Engineer: The target is a WXG100 family type VII secretion target from Paenibacillus sp. CAA11.

Target sequence: MNMPSPSEIRRKADGVMSVANDMDREAGKYRSTVNGIGSWWQGEGAKAFKDGYAEIDSEIRRLLTKMRSLRDRVNNLASAVQRAEQEDEKRRLAEAASKSSSGSRRW

Starting minibinder: DLEDIFEKAGKNPDPDSKELVEELRKKIRKRFIERAEKYPEDLPEDFVERMDKAFDEDDYFED

In silico complex, binder last:
């Protein structure tokens, strides 16, 4: 296959988002853990640890945003391929209809 | 690094695989331990045990 179909392209976009959602869910577990450490860990170390987690969480959110942008660009590509295929089909049908009408014989 | 994991996910997404999620967990765990070790005076002795329990326990009880 030299060119993927619009459906194949859209399936890749769906896969990107499915994996992104799994990663977001995993990051959420750590967020919950960090939010609860105050019950068993106090002091400047705990504060610095929470600040360090905030940096990791921010990096993950940035990367997830990049994955959502990738999904959008891949879906835009699928739509562009679909439109090109539809336009080519319209041209072929119009040419065929024109040639058929031109070569048509009365009964 | 974390960016590498996300690049892999974008190039070859496999919604049925847990490999990239497990790789993400390992890298976050490593970063947590590294930051905690910068403050050894305040670090609870059972920090690694509590962190590992939290990472593993959520999957077990929710399933």

How does it sit?

Analyst: All structures and binding changes here are computed predictions, not observations. The binder's first helix lies against target Leu63 and Met67, its second crosses Tyr30, Ile56 and Phe49, and the following loop and third helix meet Trp40 and Trp41. Mutated residues are always the binder's, and those they touch are the target's.

Engineer: Asp42 hydrogen-bonds to Trp41 and Gly45; Phe47 rests on Trp40, Trp41 and Phe49. Is Asp42→Ser + Phe47→Met predicted to bind more poorly than the baseline, our best design so far?

Analyst: Yes, more poorly. Met47 keeps those neighbours and adds Ile37, but Ser42 loses Gly45. That missing bond or the missing aromatic ring may be responsible.

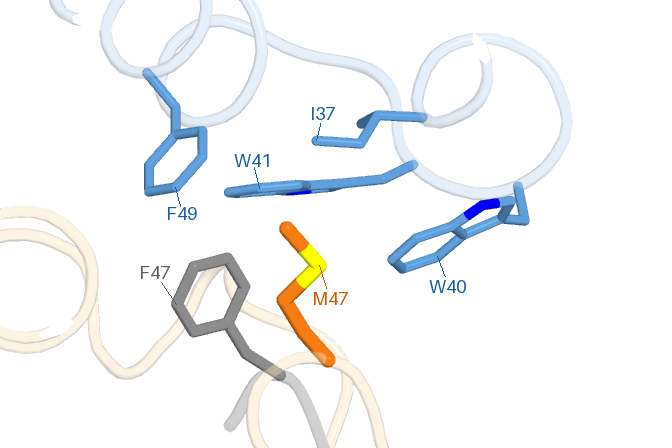
Phe47→Met beside target Ile37, Trp40, Trp41 and Phe49, with the old side chain gray, the new orange and target residues blue. The close-ups each come from a single predicted structure, whose polar contacts are dashed; only those that persist from model to model count as bonds in the text.

Engineer: Phe6 sits on Met23, Leu63, Leu64 and Met67, Gly10 grazes the target, and Pro44 meets both tryptophans. Does Phe6→Glu + Gly10→Ala + Pro44→Ile strengthen binding?

Analyst: No, predicted binding weakens greatly, and no reliable pose emerges. A charge in Phe6's greasy site is one plausible cause.

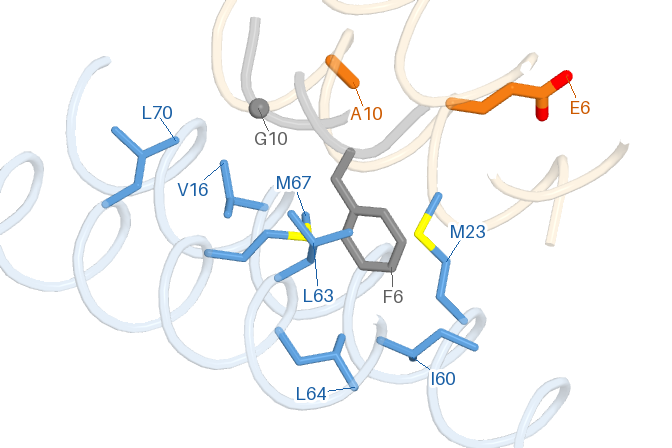
Phe6→Glu and Gly10→Ala, overlaid on the baseline pose, near target Met23, Leu63 and Met67.

Engineer: Leu2 touches Glu59, while Arg31 forms a salt bridge with it and leans on Ile56. Is Leu2→Ser + Arg31→Val a stronger binder?

Analyst: No, it is modelled as weaker, with an uncertain placement. Valine cannot pair with Glu59, which may matter.

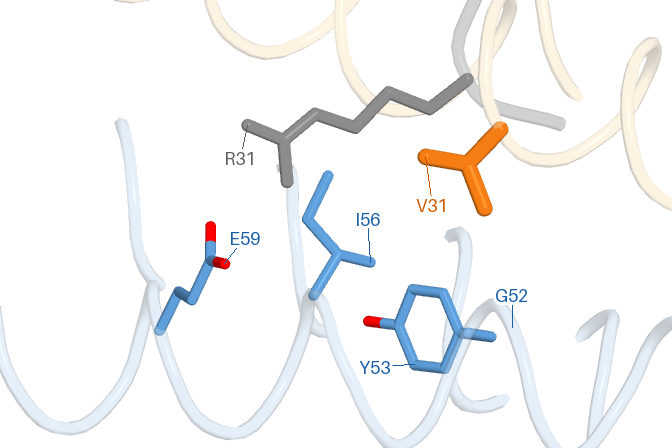
Arg31→Val near target Ile56 and Glu59.

Engineer: Next to Leu2, Glu3 touches Leu63 and pairs with Lys66. What would you expect from Leu2→Arg + Glu3→Trp?

Analyst: Expect much weaker binding. The pose is unresolved, though losing the acid that complements Lys66 could contribute.

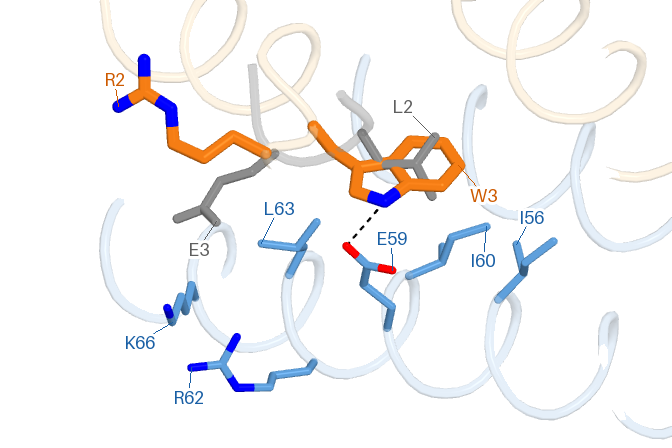
Leu2→Arg and Glu3→Trp near target Glu59, Leu63 and Lys66.

Engineer: Phe32 contacts Val34, Phe49, Tyr53 and Ile56; Arg50 lies on Trp40. Say whether Glu3→Pro + Phe32→Tyr + Arg50→Gln hurts or helps.

Analyst: It hurts predicted binding badly, leaving no trustworthy pose. Proline removes the Lys66 pairing, and tyrosine may bury a hydroxyl in a largely nonpolar patch.

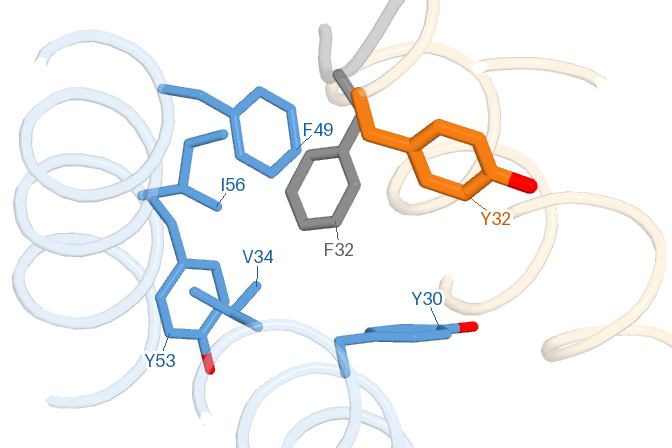
Phe32→Tyr, overlaid on the baseline pose, among target Val34, Phe49, Tyr53 and Ile56.

Engineer: Lys11 makes a backbone hydrogen bond with target Lys12. Is Lys11→Glu + Pro44→Phe, which also alters the tryptophan contact, a poorer binder?

Analyst: Yes, far poorer in the prediction, with no dependable placement. Both variants replacing Pro44 fare badly, so its rigidity may shape the loop, though neither isolates it.

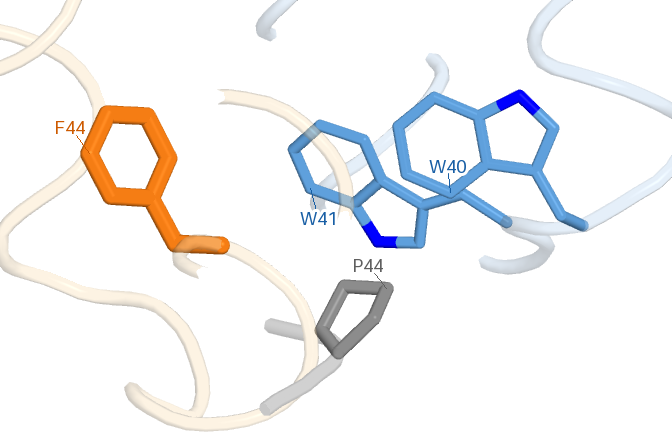
Pro44→Phe, overlaid on the baseline pose, beside target Trp40 and Trp41.

Engineer: In the second helix, Val21 touches Asp22 and Glu26, and Ile28 touches Tyr30 and Ile60. Does Val21→Thr + Ile28→Val strengthen binding?

Analyst: Yes, stronger binding is predicted, and this becomes the baseline. Thr21 meets Asp22 and Met23; Val28 meets Tyr30 and Ile56. Threonine may suit the acidic surroundings, while the smaller valine may let the helix settle closer.

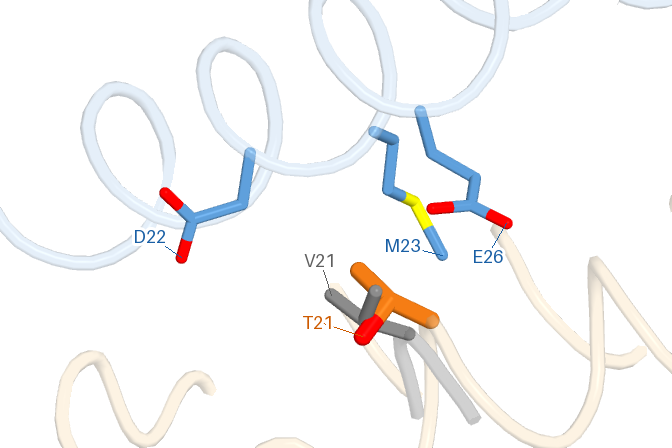
Val21→Thr near target Asp22, Met23 and Glu26.

Engineer: Arg35 lies over Gly52 and pairs with Glu55, and Arg50 still touches Trp40. Is Arg35→Leu + Arg50→Lys a stronger binder?

Analyst: No, it is computed as equivalent, so neither mutation is kept. Leu35 trades the salt bridge for contact with Phe49, perhaps an even exchange, and Lys50 stays on Trp40.

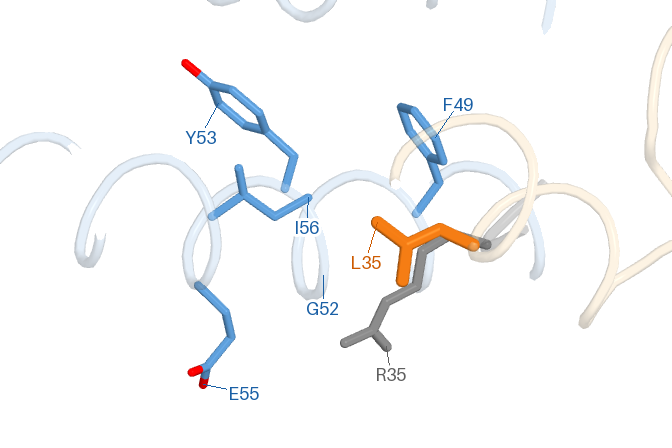
Arg35→Leu near target Phe49, Gly52 and Glu55.

Engineer: Met51 only brushes Thr33. What would you expect from Arg35→Ile + Phe47→Ile + Met51→Lys, which also changes the Glu55 partner and the ring against the tryptophans?

Analyst: Expect much weaker binding, with the pose in doubt. Replacing Phe47 again accompanies a decline, suggesting its ring matters, but all three mutations are suspects.

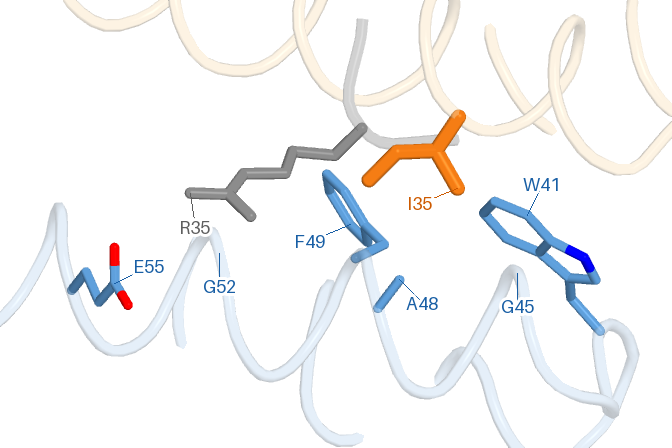
Arg35→Ile near target Phe49, Gly52 and Glu55.

Engineer: Pro13 rests on Lys12, Gly15 and Val16, and Glu3 still pairs with Lys66. Does Glu3→Met + Pro13→Ile hurt or help?

Analyst: It hurts, by prediction. Met3 touches Leu63 and Lys66 without a salt bridge, and Ile13 retains only Lys12. Either loss could be the cause.

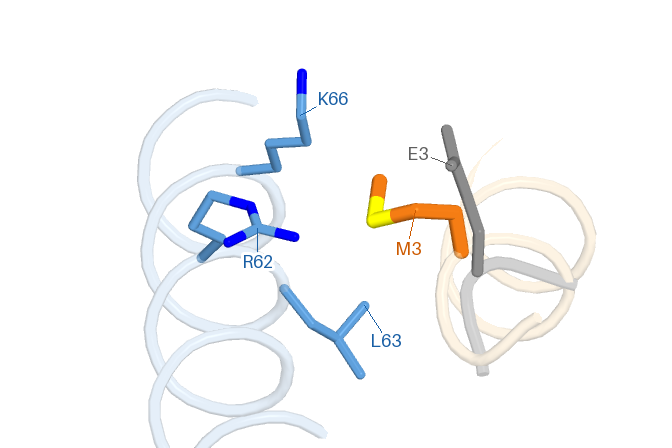
Glu3→Met near target Arg62, Leu63 and Lys66.

Engineer: Ala9 touches Met67, Arg35 pairs with Glu55, and Asp58 grazes Lys29. Is Ala9→Val + Arg35→Leu + Asp58→Glu a poorer binder?

Analyst: No, it is modelled as better, and all three carry forward. Val9 reaches Val16 and makes a backbone hydrogen bond with Lys12, Leu35 covers Phe49 and Gly52, and Glu58 remains marginal. Since Leu35 appeared earlier in a neutral pair, Val9's nonpolar contact is a tempting but unproven explanation.

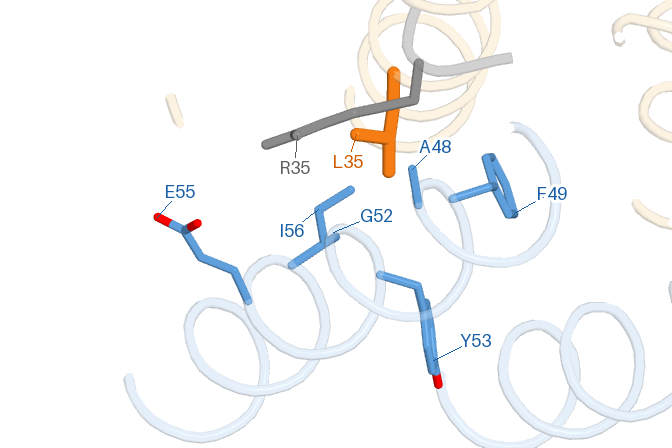
Arg35→Leu among target Ala48, Phe49, Gly52 and Tyr53.

Engineer: Phe32 occupies the patch around Phe49 and Tyr53, and Phe55 leans on Tyr30. Does Phe32→Met + Phe55→Leu strengthen binding?

Analyst: Yes, predicted binding strengthens, giving a new baseline. Met32 keeps Phe49 and Tyr53 but releases Val34 and Ile56; Leu55 keeps Tyr30. Binder Leu24 and Arg25 regain Tyr30, and Val28 reaches Ile60, so slimmer side chains may let the second helix seat better.

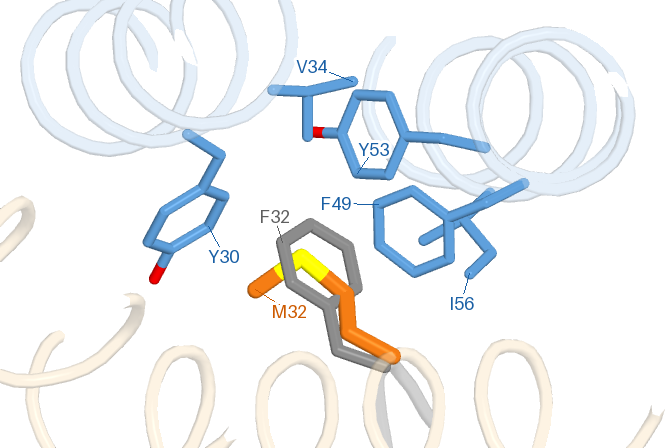
Phe32→Met near target Val34, Phe49, Tyr53 and Ile56.

Engineer: Pro13 now only skims Lys12, and Tyr60 has no consistent contact. Is Pro13→Glu + Tyr60→Leu a stronger binder?

Analyst: No, equivalent in the prediction, so the baseline stays. Both replacements remain just as peripheral, which probably explains it.

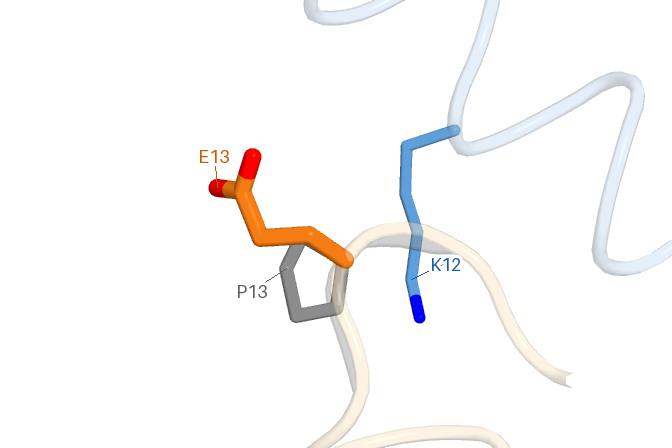
Pro13→Glu beside target Lys12.

Engineer: Asn12 has a backbone hydrogen bond with target Lys12, Glu41 has no regular partner, and Glu62 pairs with target Arg25 and Lys29. What about Asn12→Ser + Glu41→Tyr + Glu62→Asp?

Analyst: Expect roughly unchanged binding, so none is kept. Ser12 preserves the bond, Tyr41 grazes Gly45, and Asp62 keeps both salt bridges, suggesting either acid serves.

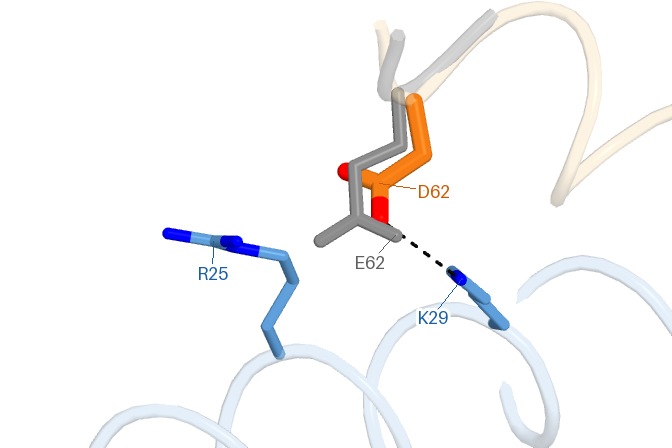
Glu62→Asp beside target Arg25 and Lys29.

Engineer: Gly10 now hydrogen-bonds to Lys12, Val28 sits among Tyr30, Ile56 and Ile60, and Tyr39 covers Gly45 and Ala48. Does Gly10→Tyr + Val28→Glu + Tyr39→Phe hurt or help?

Analyst: It hurts computed binding. Tyr10 swaps its bond for contact with Leu70, Glu28 loses Ile56, and Phe39 adds Phe49. A charge beside the isoleucines is a likely liability.

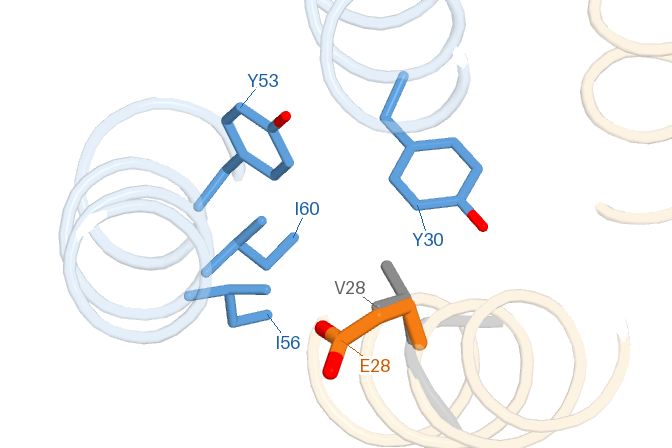
Val28→Glu among target Tyr30, Ile56 and Ile60.

Engineer: Leu35 contacts Phe49, Gly52 and Tyr53, Arg50 touches Trp40, and Met51 brushes Thr33 and Trp40. Is Leu35→Phe + Arg50→Ala + Met51→Tyr a poorer binder?

Analyst: Yes, poorer by prediction. Phe35 leaves both aromatics for Ile56, Ala50 stays on Trp40, and Tyr51 meets Thr33 and Phe49. Binder Val28 loses Ile60, so the added rings may displace the helices.

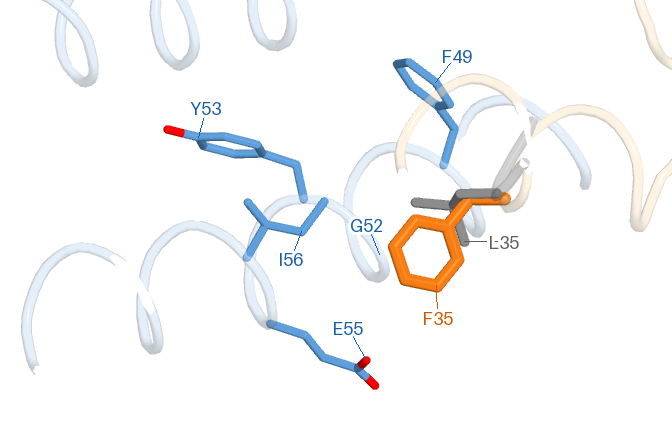
Leu35→Phe near target Phe49, Gly52, Tyr53 and Ile56.

Engineer: Take Val28 by the isoleucines, Tyr39 over Gly45 and Ala48, and Asp42, bonded to Trp41 and Gly45. Does Val28→Phe + Tyr39→Met + Asp42→Val strengthen binding?

Analyst: No, modelled binding weakens sharply. Phe28 exchanges Ile60 for Tyr53, Met39 keeps its neighbours, and Val42 loses both bonds. Crowding at 28 and a loosened loop are both plausible.

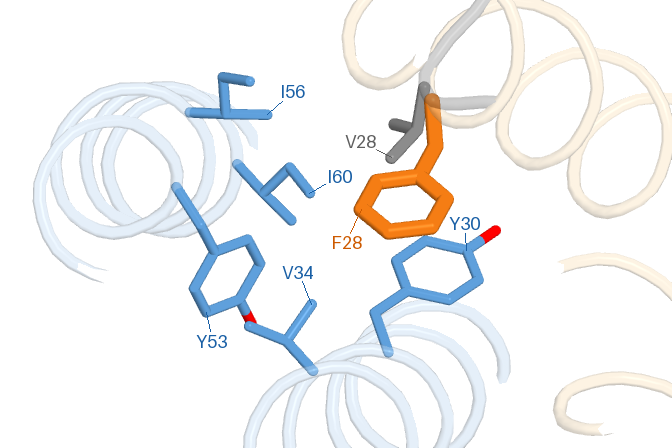
Val28→Phe among target Tyr30, Tyr53, Ile56 and Ile60.

Engineer: Phe6 now lies on Leu63, Lys66, Met67 and Leu70, and Leu24 on Met23 and Tyr30. Is Phe6→Tyr + Leu24→Phe a stronger binder?

Analyst: No, it is predicted to be far weaker. Tyr6 keeps the same partners, Phe24 trades Tyr30 for Glu26 and Ile60, and binder Leu2 loses Ile60 and Leu63. The extra bulk may shift the first helix.

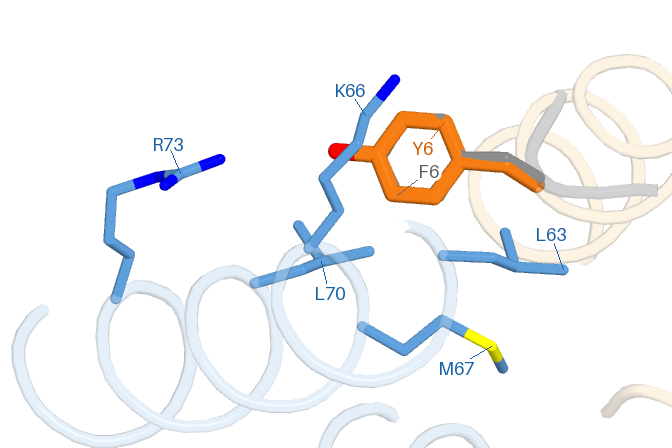
Phe6→Tyr near target Leu63, Lys66, Met67 and Leu70.

Engineer: Arg31 still touches Ile56 and pairs with Glu59, and Ala54 rests on Thr33. What would you expect from Arg31→Asn + Ala54→Pro?

Analyst: Expect much weaker binding. Both nonpolar contacts survive, but the salt bridge disappears, and proline probably distorts the third helix.

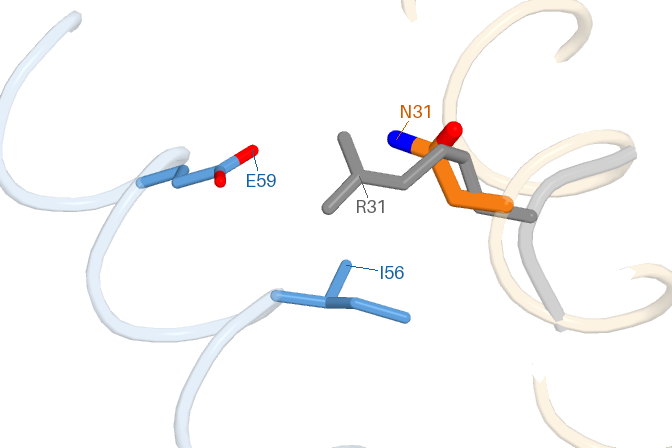
Arg31→Asn beside target Ile56 and Glu59.

Engineer: Which design comes out best?

Analyst: The one carrying Ala9→Val + Val21→Thr + Ile28→Val + Phe32→Met + Arg35→Leu + Phe55→Leu + Asp58→Glu. Its interface is confidently modelled, and it is predicted to bind far better than the start.

Final sequence: DLEDIFEKVGKNPDPDSKELTEELRKKVRKRMIELAEKYPEDLPEDFVERMDKALDEEDYFED

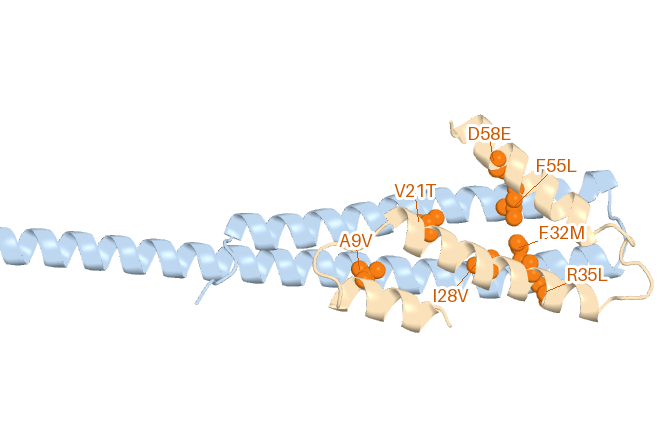
The final complex, with the target pale blue, the binder pale orange and side chains differing from the start as orange spheres.

Engineer: What does this target want from a binder?

Analyst: The predictions favor modest nonpolar side chains along its helices: binder Val9 on target Val16, Leu24, Val28 and Leu55 around Tyr30, and Met32 and Leu35 against Phe49 and Tyr53. They favor keeping Phe6 on the Leu63 and Met67 patch, and Pro44 and Phe47 against the tryptophans.

Around that core, they favor binder Glu3 opposite Lys66, Arg31 opposite Glu59, an acid at 62 facing Arg25 and Lys29, and Asp42 bonding to Gly45. They disfavor charges at 6 or 28, large rings at 24, 28 or 35, tyrosine at 6 or 32, and proline within a helix. Every variant combines mutations, so each single-position preference remains an inference.